Designing a minibinder against a trafficking protein particle complex subunit

The site on this target, a trafficking protein particle complex subunit from Anaeramoeba, posed a problem of mixed chemistry. Its helices and strands presented hydrophobic side chains, interspersed with polar loops and backbone groups. A binder had to cover the greasy surface while compensating any polar groups that it cut off from water.

Target sequence: MVVYSLYIINKSGGVIYTYFNQKASPQTKSNANANLSIGSVFHSLFTMATTISPVQNSSGIQVLEANNFTLHCLLTVTGTKFFVITDPSHPDPQALLQQIYELYCDDILKNPFYDLEQPIYRHDKTFVLKLQEMIEK

Starting 92-residue minibinder: GEEEDEDEDEWFERVIRKAARKFADSELFKRYYRDLKRSNKKDEDDYRDYIDKMKDFFRQARKLVELIRDQNLIDWDDDDFWAAILRIKVRN

Backbone model:
Amino acid sequence: MVVYSLYIINKSGGVIYTYFNQKASPQTKSNANANLSIGSVFHSLFTMATTISPVQNSSGIQVLEANNFTLHCLLTVTGTKFFVITDPSHPDPQALLQQIYELYCDDILKNPFYDLEQPIYRHDKTFVLKLQEMIEK
Amino acid sequence: GEEEDEDEDEWFERVIRKAARKFADSELFKRYYRDLKRSNKKDEDDYRDYIDKMKDFFRQARKLVELIRDQNLIDWDDDDFWAAILRIKVRN
Repeated sequence: MVVYSLYIINKSGGVIYTYFNQKASPQTKSNANANLSIGSVFHSLFTMATTISPVQNSSGIQVLEANNFTLHCLLTVTGTKFFVITDPSHPDPQALLQQIYELYCDDILKNPFYDLEQPIYRHDKTFVLKLQEMIEK
Repeated sequence: GEEEDEDEDEWFERVIRKAARKFADSELFKRYYRDLKRSNKKDEDDYRDYIDKMKDFFRQARKLVELIRDQNLIDWDDDDFWAAILRIKVRN
């Protein structure tokens, strides 16, 4: 039932936010270059999925299931991608993503000075604490 | 089981080629390719191009899984790549 991490990626593949669950991996250290690579590689893979899929109108990756983790993605109408890395036993990562997206809308997007293509530099501790409560529940 | 002497990159490349061939033989891919042949041009070149795109996709998928493993300190095993490739669900 563990959520390892969350990534928020703008429409161009840039990482605008990362969250790492310290309870899941207390020794995890965020590496900025590796996180940028994850964002760009996921964006490339997302785009490739639309071109190789035999299904018409495919709009990218929703789920990637590995043996030891899953990745679930929520795509917004503005092209922003939210994905979480979870333990495969997590009961409903898509519902968690919807809750995170609503928090993002309420606490980040309601700031009229925020540019949604830029990193979330002005989040207050309220956003982080609410996010922690959602992920670690 | 006798490939334990390969380094990880050589093993991974062999697995990618296996997965690309399996996916190319799927009923969905065969239907897609049949539709391309009816377009009356580049049938064999189009098939080869599609297989090349699948190989690039699998290479990127491996890279993503490796990066996720490293950043989240998640154990890696050989079956993670197969699971990831075979269980990608696309948005409808």

All structures and binding outcomes here were computed, and none was measured. In the starting model, the binder's third helix ran across target I38, V41, L45, M48 and I52, while its C-terminal strand lay near target Q62 to E65. Each mutant was made from the best design so far, called the template, and compared with it. Substitutions always refer to the binder.

1. M54V replaced a methionine in the third helix that rested against target I52. The mutant was predicted to bind more strongly than the starting design and became the template. Valine kept the I52 contact, while elsewhere binder D80 gained a hydrogen bond to target N67 and binder R87 lost its salt bridge to target E65. A less flexible side chain may have made the same contact at lower entropic cost, though the contacts alone did not explain the gain.

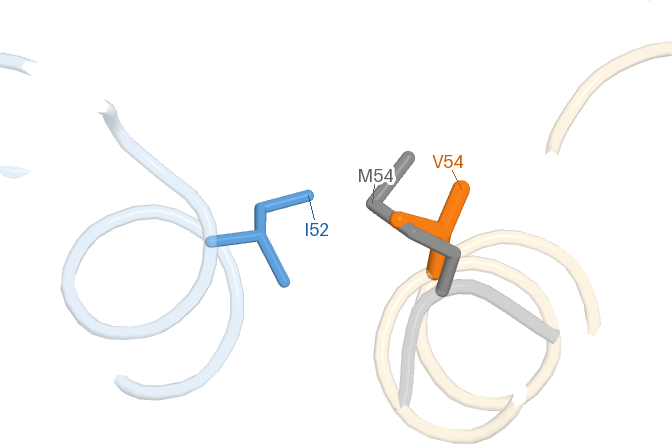
M54V beside target I52, with the old side chain in gray, the new one in orange and the target in blue. These views use one predicted model apiece and draw its polar contacts as dashes; only those that persist from model to model count as bonds in the text.

2. K89R changed a strand lysine whose backbone was hydrogen-bonded to that of target E65. The substitution weakened predicted binding and was dropped. Arginine formed a salt bridge with E65 and touched target V63, but its backbone now paired with target Q62. The altered strand pairing may have cost more than the salt bridge returned.

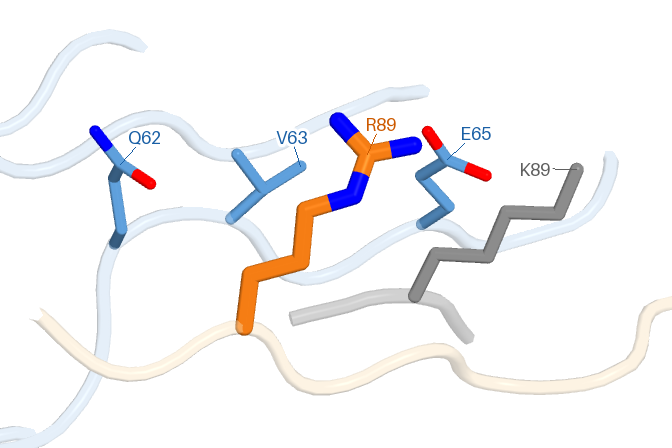
K89R with target Q62, V63 and E65, the old binder superimposed on the new pose.

3. L28Y and Q60E came together, altering a second-helix leucine against target P54 and a third-helix glutamine against target V41, S44, L45 and M48. With both in place, the binder underperformed the template in the model, and neither was kept. Tyrosine extended its reach to target V55, and glutamate added a hydrogen bond to S44. A charge among mostly hydrophobic neighbours could have been costly, but the two effects could not be separated.

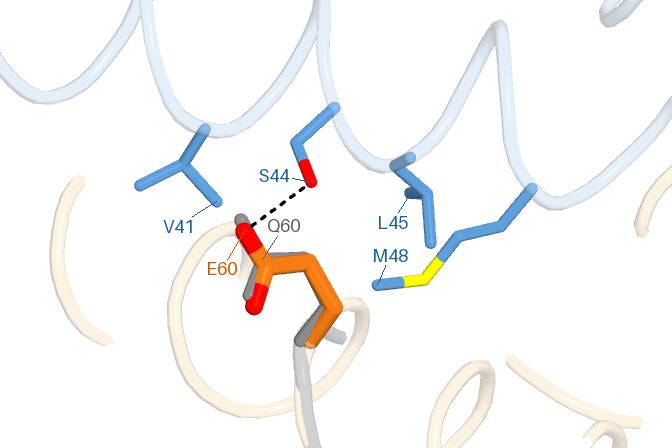
Q60E among target V41, S44, L45 and M48.

4. A61M and I88V changed a third-helix alanine that only grazed target L45 and a loop isoleucine that lay on target L64. In silico, affinity improved over the template, and both substitutions were carried forward with M54V. Methionine settled against target L45 and L64, valine retained its contact, and binder Q71 and N72 gained backbone hydrogen bonds to target S25. The longer side chain at 61 plausibly filled spare hydrophobic space, although neither substitution was tested alone.

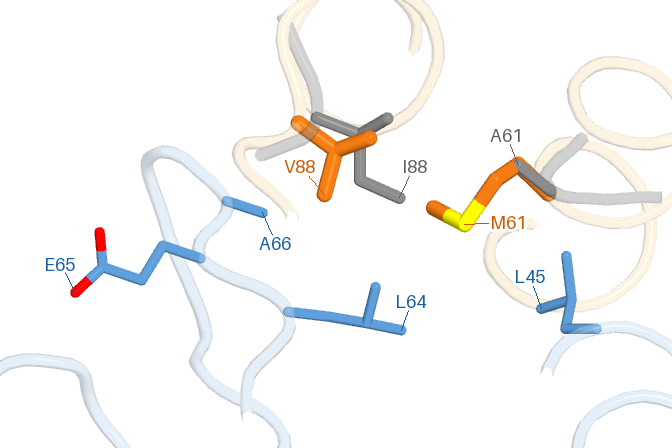
I88V and A61M with target L45, L64, E65 and A66.

5. K89R was tried on the new template, where the lysine again paired through its backbone with target E65. The predicted outcome for target engagement was a large loss, so lysine stayed. The binder shifted, with R89 making backbone bonds to target Q62 and V63 and a salt bridge to E65. As before, conserving the charge did not conserve the strand register, which probably mattered more.

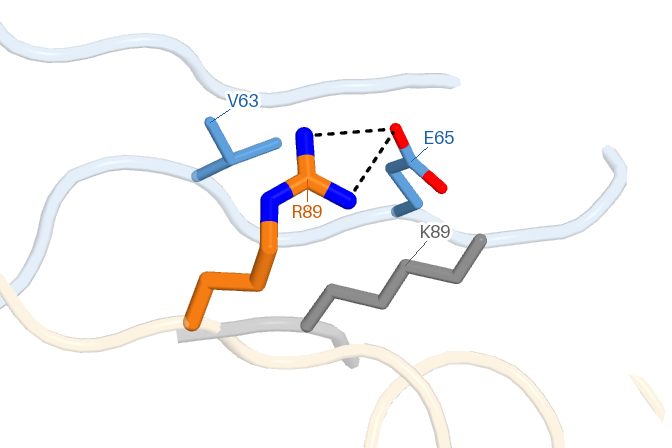
K89R near target V63 and E65, with the old binder overlaid on the new pose.

6. L86V and R87K altered a fourth-helix leucine with no persistent target contact and the adjacent loop arginine, which brushed target E65. Per the model, the pair probably impaired recognition severely, and it was discarded. V86 stayed clear of the target, while K87 lay against E65 and bonded to its backbone in a shifted pose. That backbone had been the partner of binder K89, again suggesting a slipped strand.

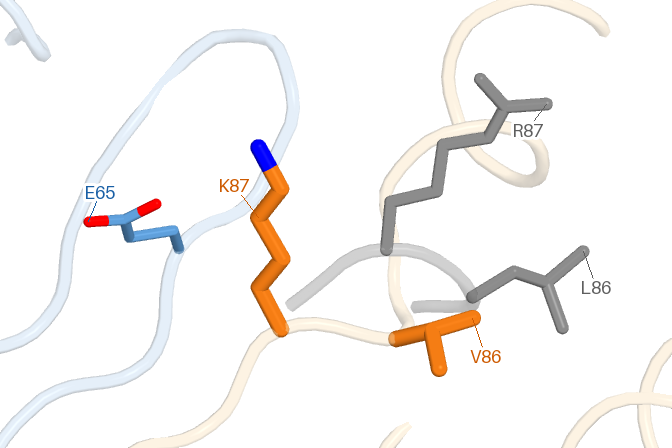
R87K and L86V with target E65, the old binder superimposed on the new pose.

7. R91Y removed a strand arginine that made backbone bonds to target Q62 and V63 and a salt bridge to target E65. The mutant was predicted to bind far less strongly than the template and was set aside. The binder moved, and tyrosine instead hydrogen-bonded to the backbone of target L75. Without a positive charge facing E65, the strand may have lost an anchor.

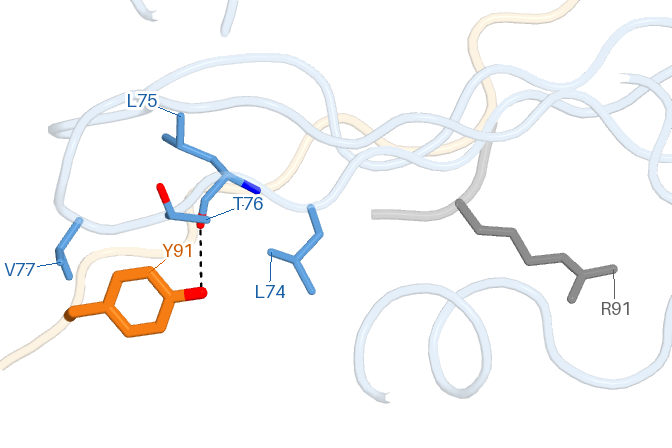
R91Y with target L74, L75, T76 and V77, the old binder overlaid on the new pose.

8. Q71R changed the glutamine at the end of the third helix, which hydrogen-bonded to target Y7, leaned on target F20 and made a backbone bond to target S25. It greatly weakened computed binding, and the template stood. In an altered pose, arginine touched target F20 and I38 and bonded to target N35, giving up Y7 and S25. A long, charged side chain seemed poorly suited to the niche of a neutral amide.

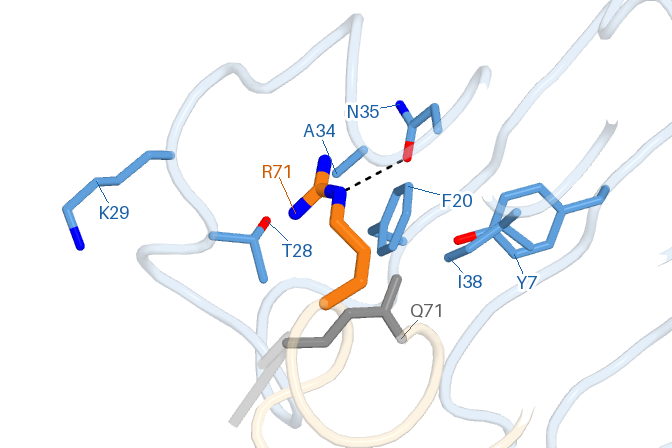
Q71R among target Y7, F20, T28, K29, A34, N35 and I38.

9. Q71R was next combined with R87K, replacing both that glutamine by target Y7, F20 and S25 and the arginine that skimmed target E65. With these in place, the modelled binder fell far short of the template and was not kept. The pose changed, with R71 bonding to target N35 and the backbone of target K29, and K87 resting on E65. Lysine evidently offered no rescue, and Q71R alone could have accounted for a large loss.

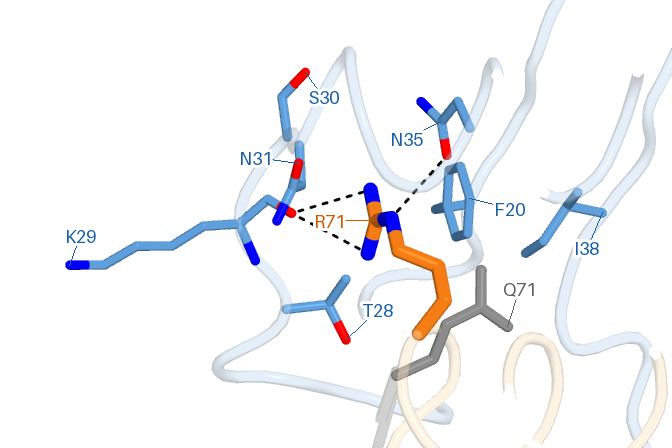
Q71R in the double mutant, with target F20, T28 to N31, N35 and I38.

10. N72Q lengthened a loop asparagine that made a backbone hydrogen bond to target S25 and another bond to target T28. Computed affinity declined sharply relative to the template, so asparagine remained. Glutamine bonded to S25 and touched target Y4 and F20, but the T28 bond disappeared, the pose shifted and binder L73 left Y4. One extra methylene was apparently too much for this loop's geometry.

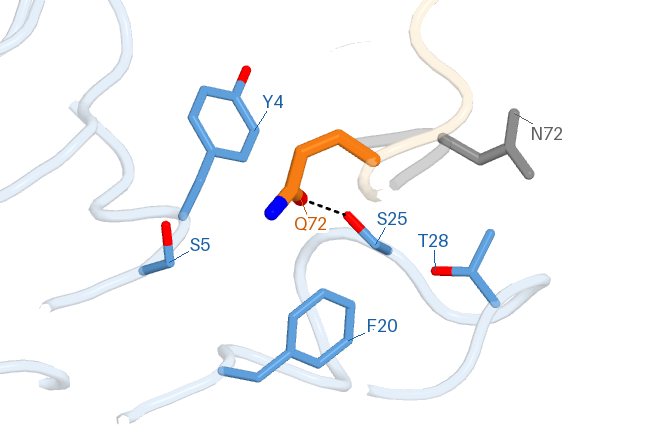
N72Q with target Y4, S5, F20, S25 and T28.

11. L86V was now made alone, at the fourth-helix position that lacked any stable target contact. The result was a large predicted loss of engagement, and it was rejected. Valine only grazed target E65, yet the binder was repositioned. Direct contacts did not explain this, although a β-branched residue may have disturbed the helix or the binder's internal packing. The loss in the sixth mutant therefore need not have depended on R87K.

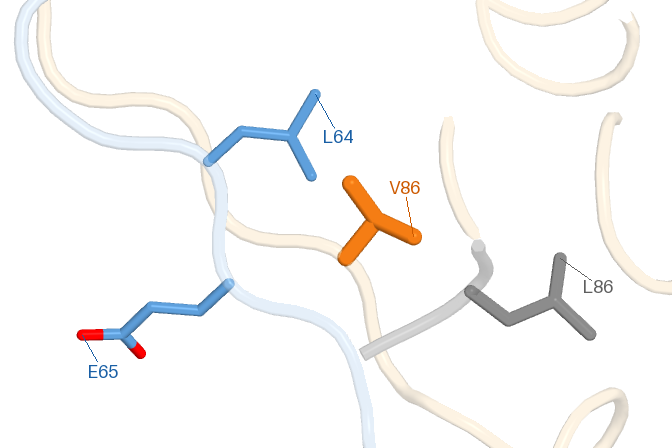
L86V near target L64 and E65, with the old binder superimposed on the new pose.

12. L73G removed a loop side chain nestled among target Y4, F20, A24 and S25. The model indicated that recognition was probably much impaired, and leucine was retained. Glycine made only glancing contact with target S25 and T28, and as the binder moved, its Q71 and N72 lost hydrogen bonds. Leucine likely both covered the aromatic patch and steadied its polar neighbours.

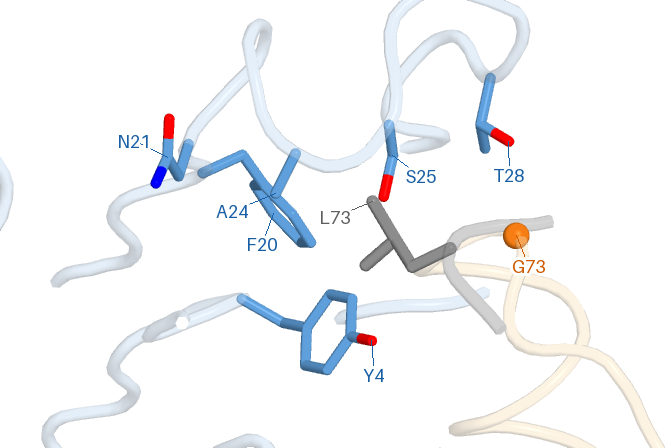
L73G with target Y4, F20, N21, A24, S25 and T28.

13. L64F enlarged a third-helix leucine that lightly touched target I38, V41, L45, L64 and L71. The mutant was predicted to bind about as strongly as the template, which stayed unchanged. Phenylalanine made fuller contact with target V41, F42, L45 and L71, but binder V65 and I68 came away from target F69. The gain in one place may have been cancelled by the loss in another.

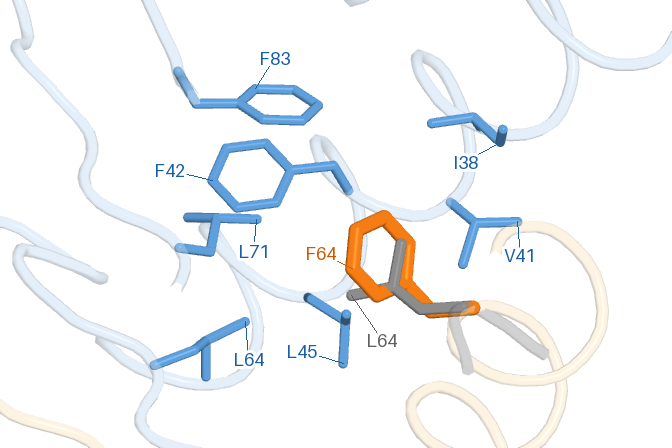
Binder L64F among target I38, V41, F42, L45, L64, L71 and F83.

14. L28A and V90L shortened the leucine against target P54 and enlarged a strand valine against target L64. Together they markedly weakened predicted binding, and both were dropped. Alanine still reached P54, whereas L90 moved to target A49, S53 and I61 in a different pose. The larger residue may have pulled the strand out of place, but a contribution from L28A could not be excluded.

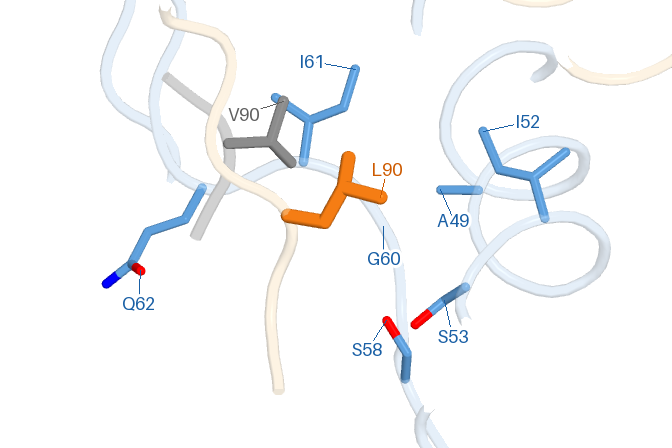
V90L with target A49, I52, S53, S58 and G60 to Q62, the old binder overlaid on the new pose.

15. L67I and I68V changed neighbours in the third helix, the first lying on target S37 and I38 and the second on target F69 and I85. With this pair, the binder was predicted to perform far below the template and was not adopted. Both residues kept their partners, so the local contacts gave no clear explanation. Subtle repacking may have spread along the chain, since binder Q71 and N72 lost bonds to target S25 and T28, respectively.

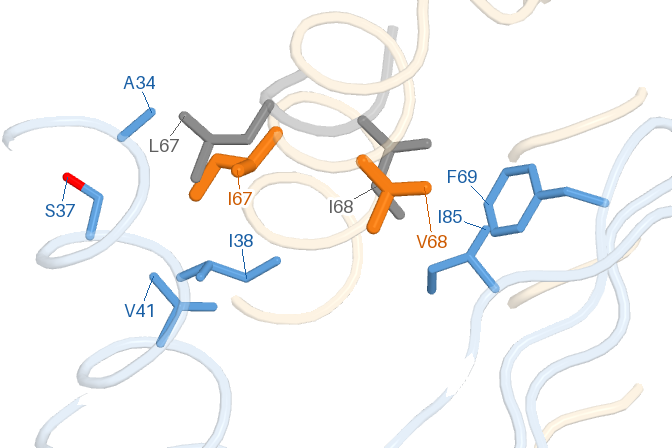
L67I and I68V with target A34, S37, I38, V41, F69 and I85.

16. N72V and D80F replaced the asparagine bonded to target S25 and T28 and the fourth-helix aspartate bonded to target N67. Modelled engagement suffered a large loss, and neither was kept. The binder shifted, leaving valine against target Y4 and phenylalanine without a lasting partner. Both substitutions removed hydrogen-bonding side chains, a likely cause, though their shares were unresolved.

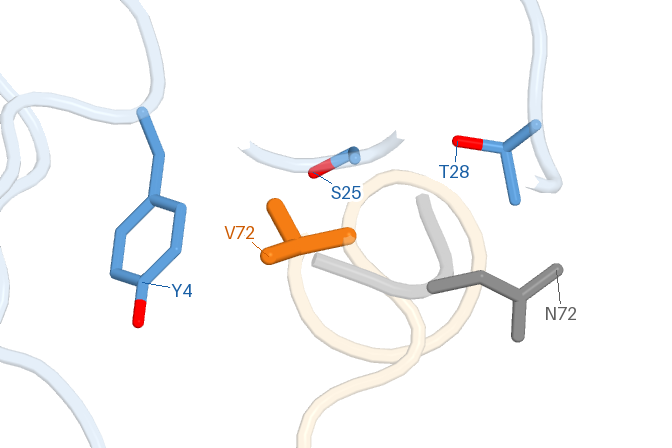
N72V beside target Y4, S25 and T28.

17. L67F and N92K altered the leucine on target S37 and I38 and the terminal asparagine that hydrogen-bonded to target S53 and S58. According to the model, the pair probably harmed recognition greatly, and the template was retained. Phenylalanine touched target Y7, A34 and I38, while lysine traded the terminal hydrogen bonds for contact with target V55. Binder Q71 also lost its bond to Y7, perhaps crowded by the new ring, so either substitution could have been responsible.

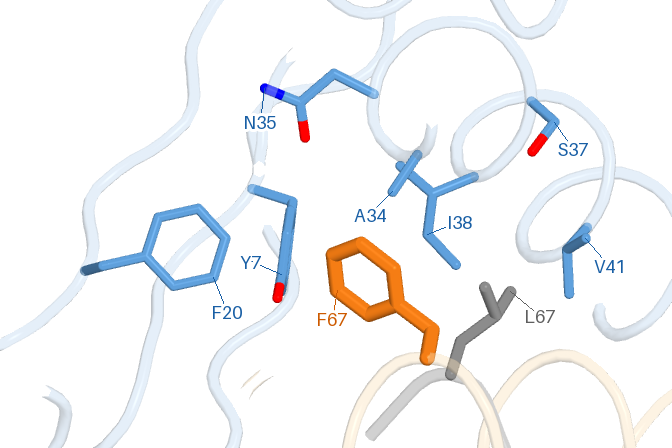
L67F among target Y7, F20, A34, N35, S37, I38 and V41.

The best design overall was the fourth mutant, carrying M54V, A61M and I88V. It was predicted to bind far better than the starting design, and its interface was modelled with confidence.

Final sequence: GEEEDEDEDEWFERVIRKAARKFADSELFKRYYRDLKRSNKKDEDDYRDYIDKVKDFFRQMRKLVELIRDQNLIDWDDDDFWAAILRVKVRN

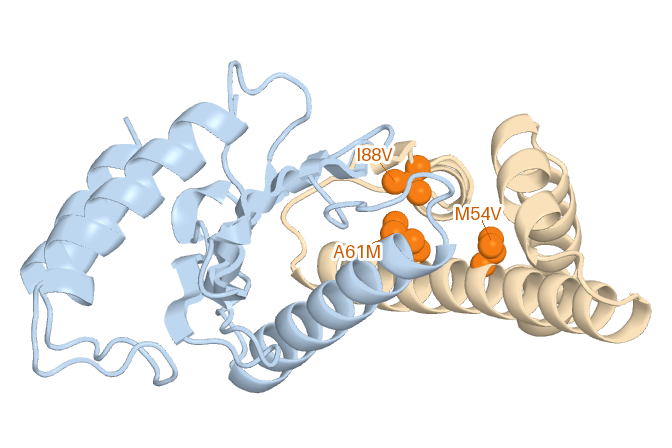
The final complex, with the target in pale blue, the binder in pale orange and the side chains changed by M54V, A61M and I88V as orange spheres.

Taken together, the predictions favored a hydrophobic helix face flanked by well-placed hydrogen bonds. On that face, binder V54 met target I52, binder F57 and M61 covered target L45, and binder L67 and I68 reached target I38 and F69. A compact side chain suited 54, and a long, flexible one at 61 was favored in combination with valine at 88. Position 64 accepted an aromatic ring without benefit. On one flank, the models preferred the binder's neutral amides Q71 and N72 facing target Y7, S25 and T28, with a leucine at 73 against target Y4 and F20. On the other, they preferred a strand paired with target Q62 to E65, with lysine at 89, a small hydrophobic residue at 90 and arginine at 91 supplying the salt bridge.

The predictions argued against lengthening the amides at 71 and 72, removing the side chain at 73, putting valine at 86 or altering the strand register. Even conservative substitutions could move the whole binder, and new contacts gained in a shifted pose did not make up for the predicted binding that was lost.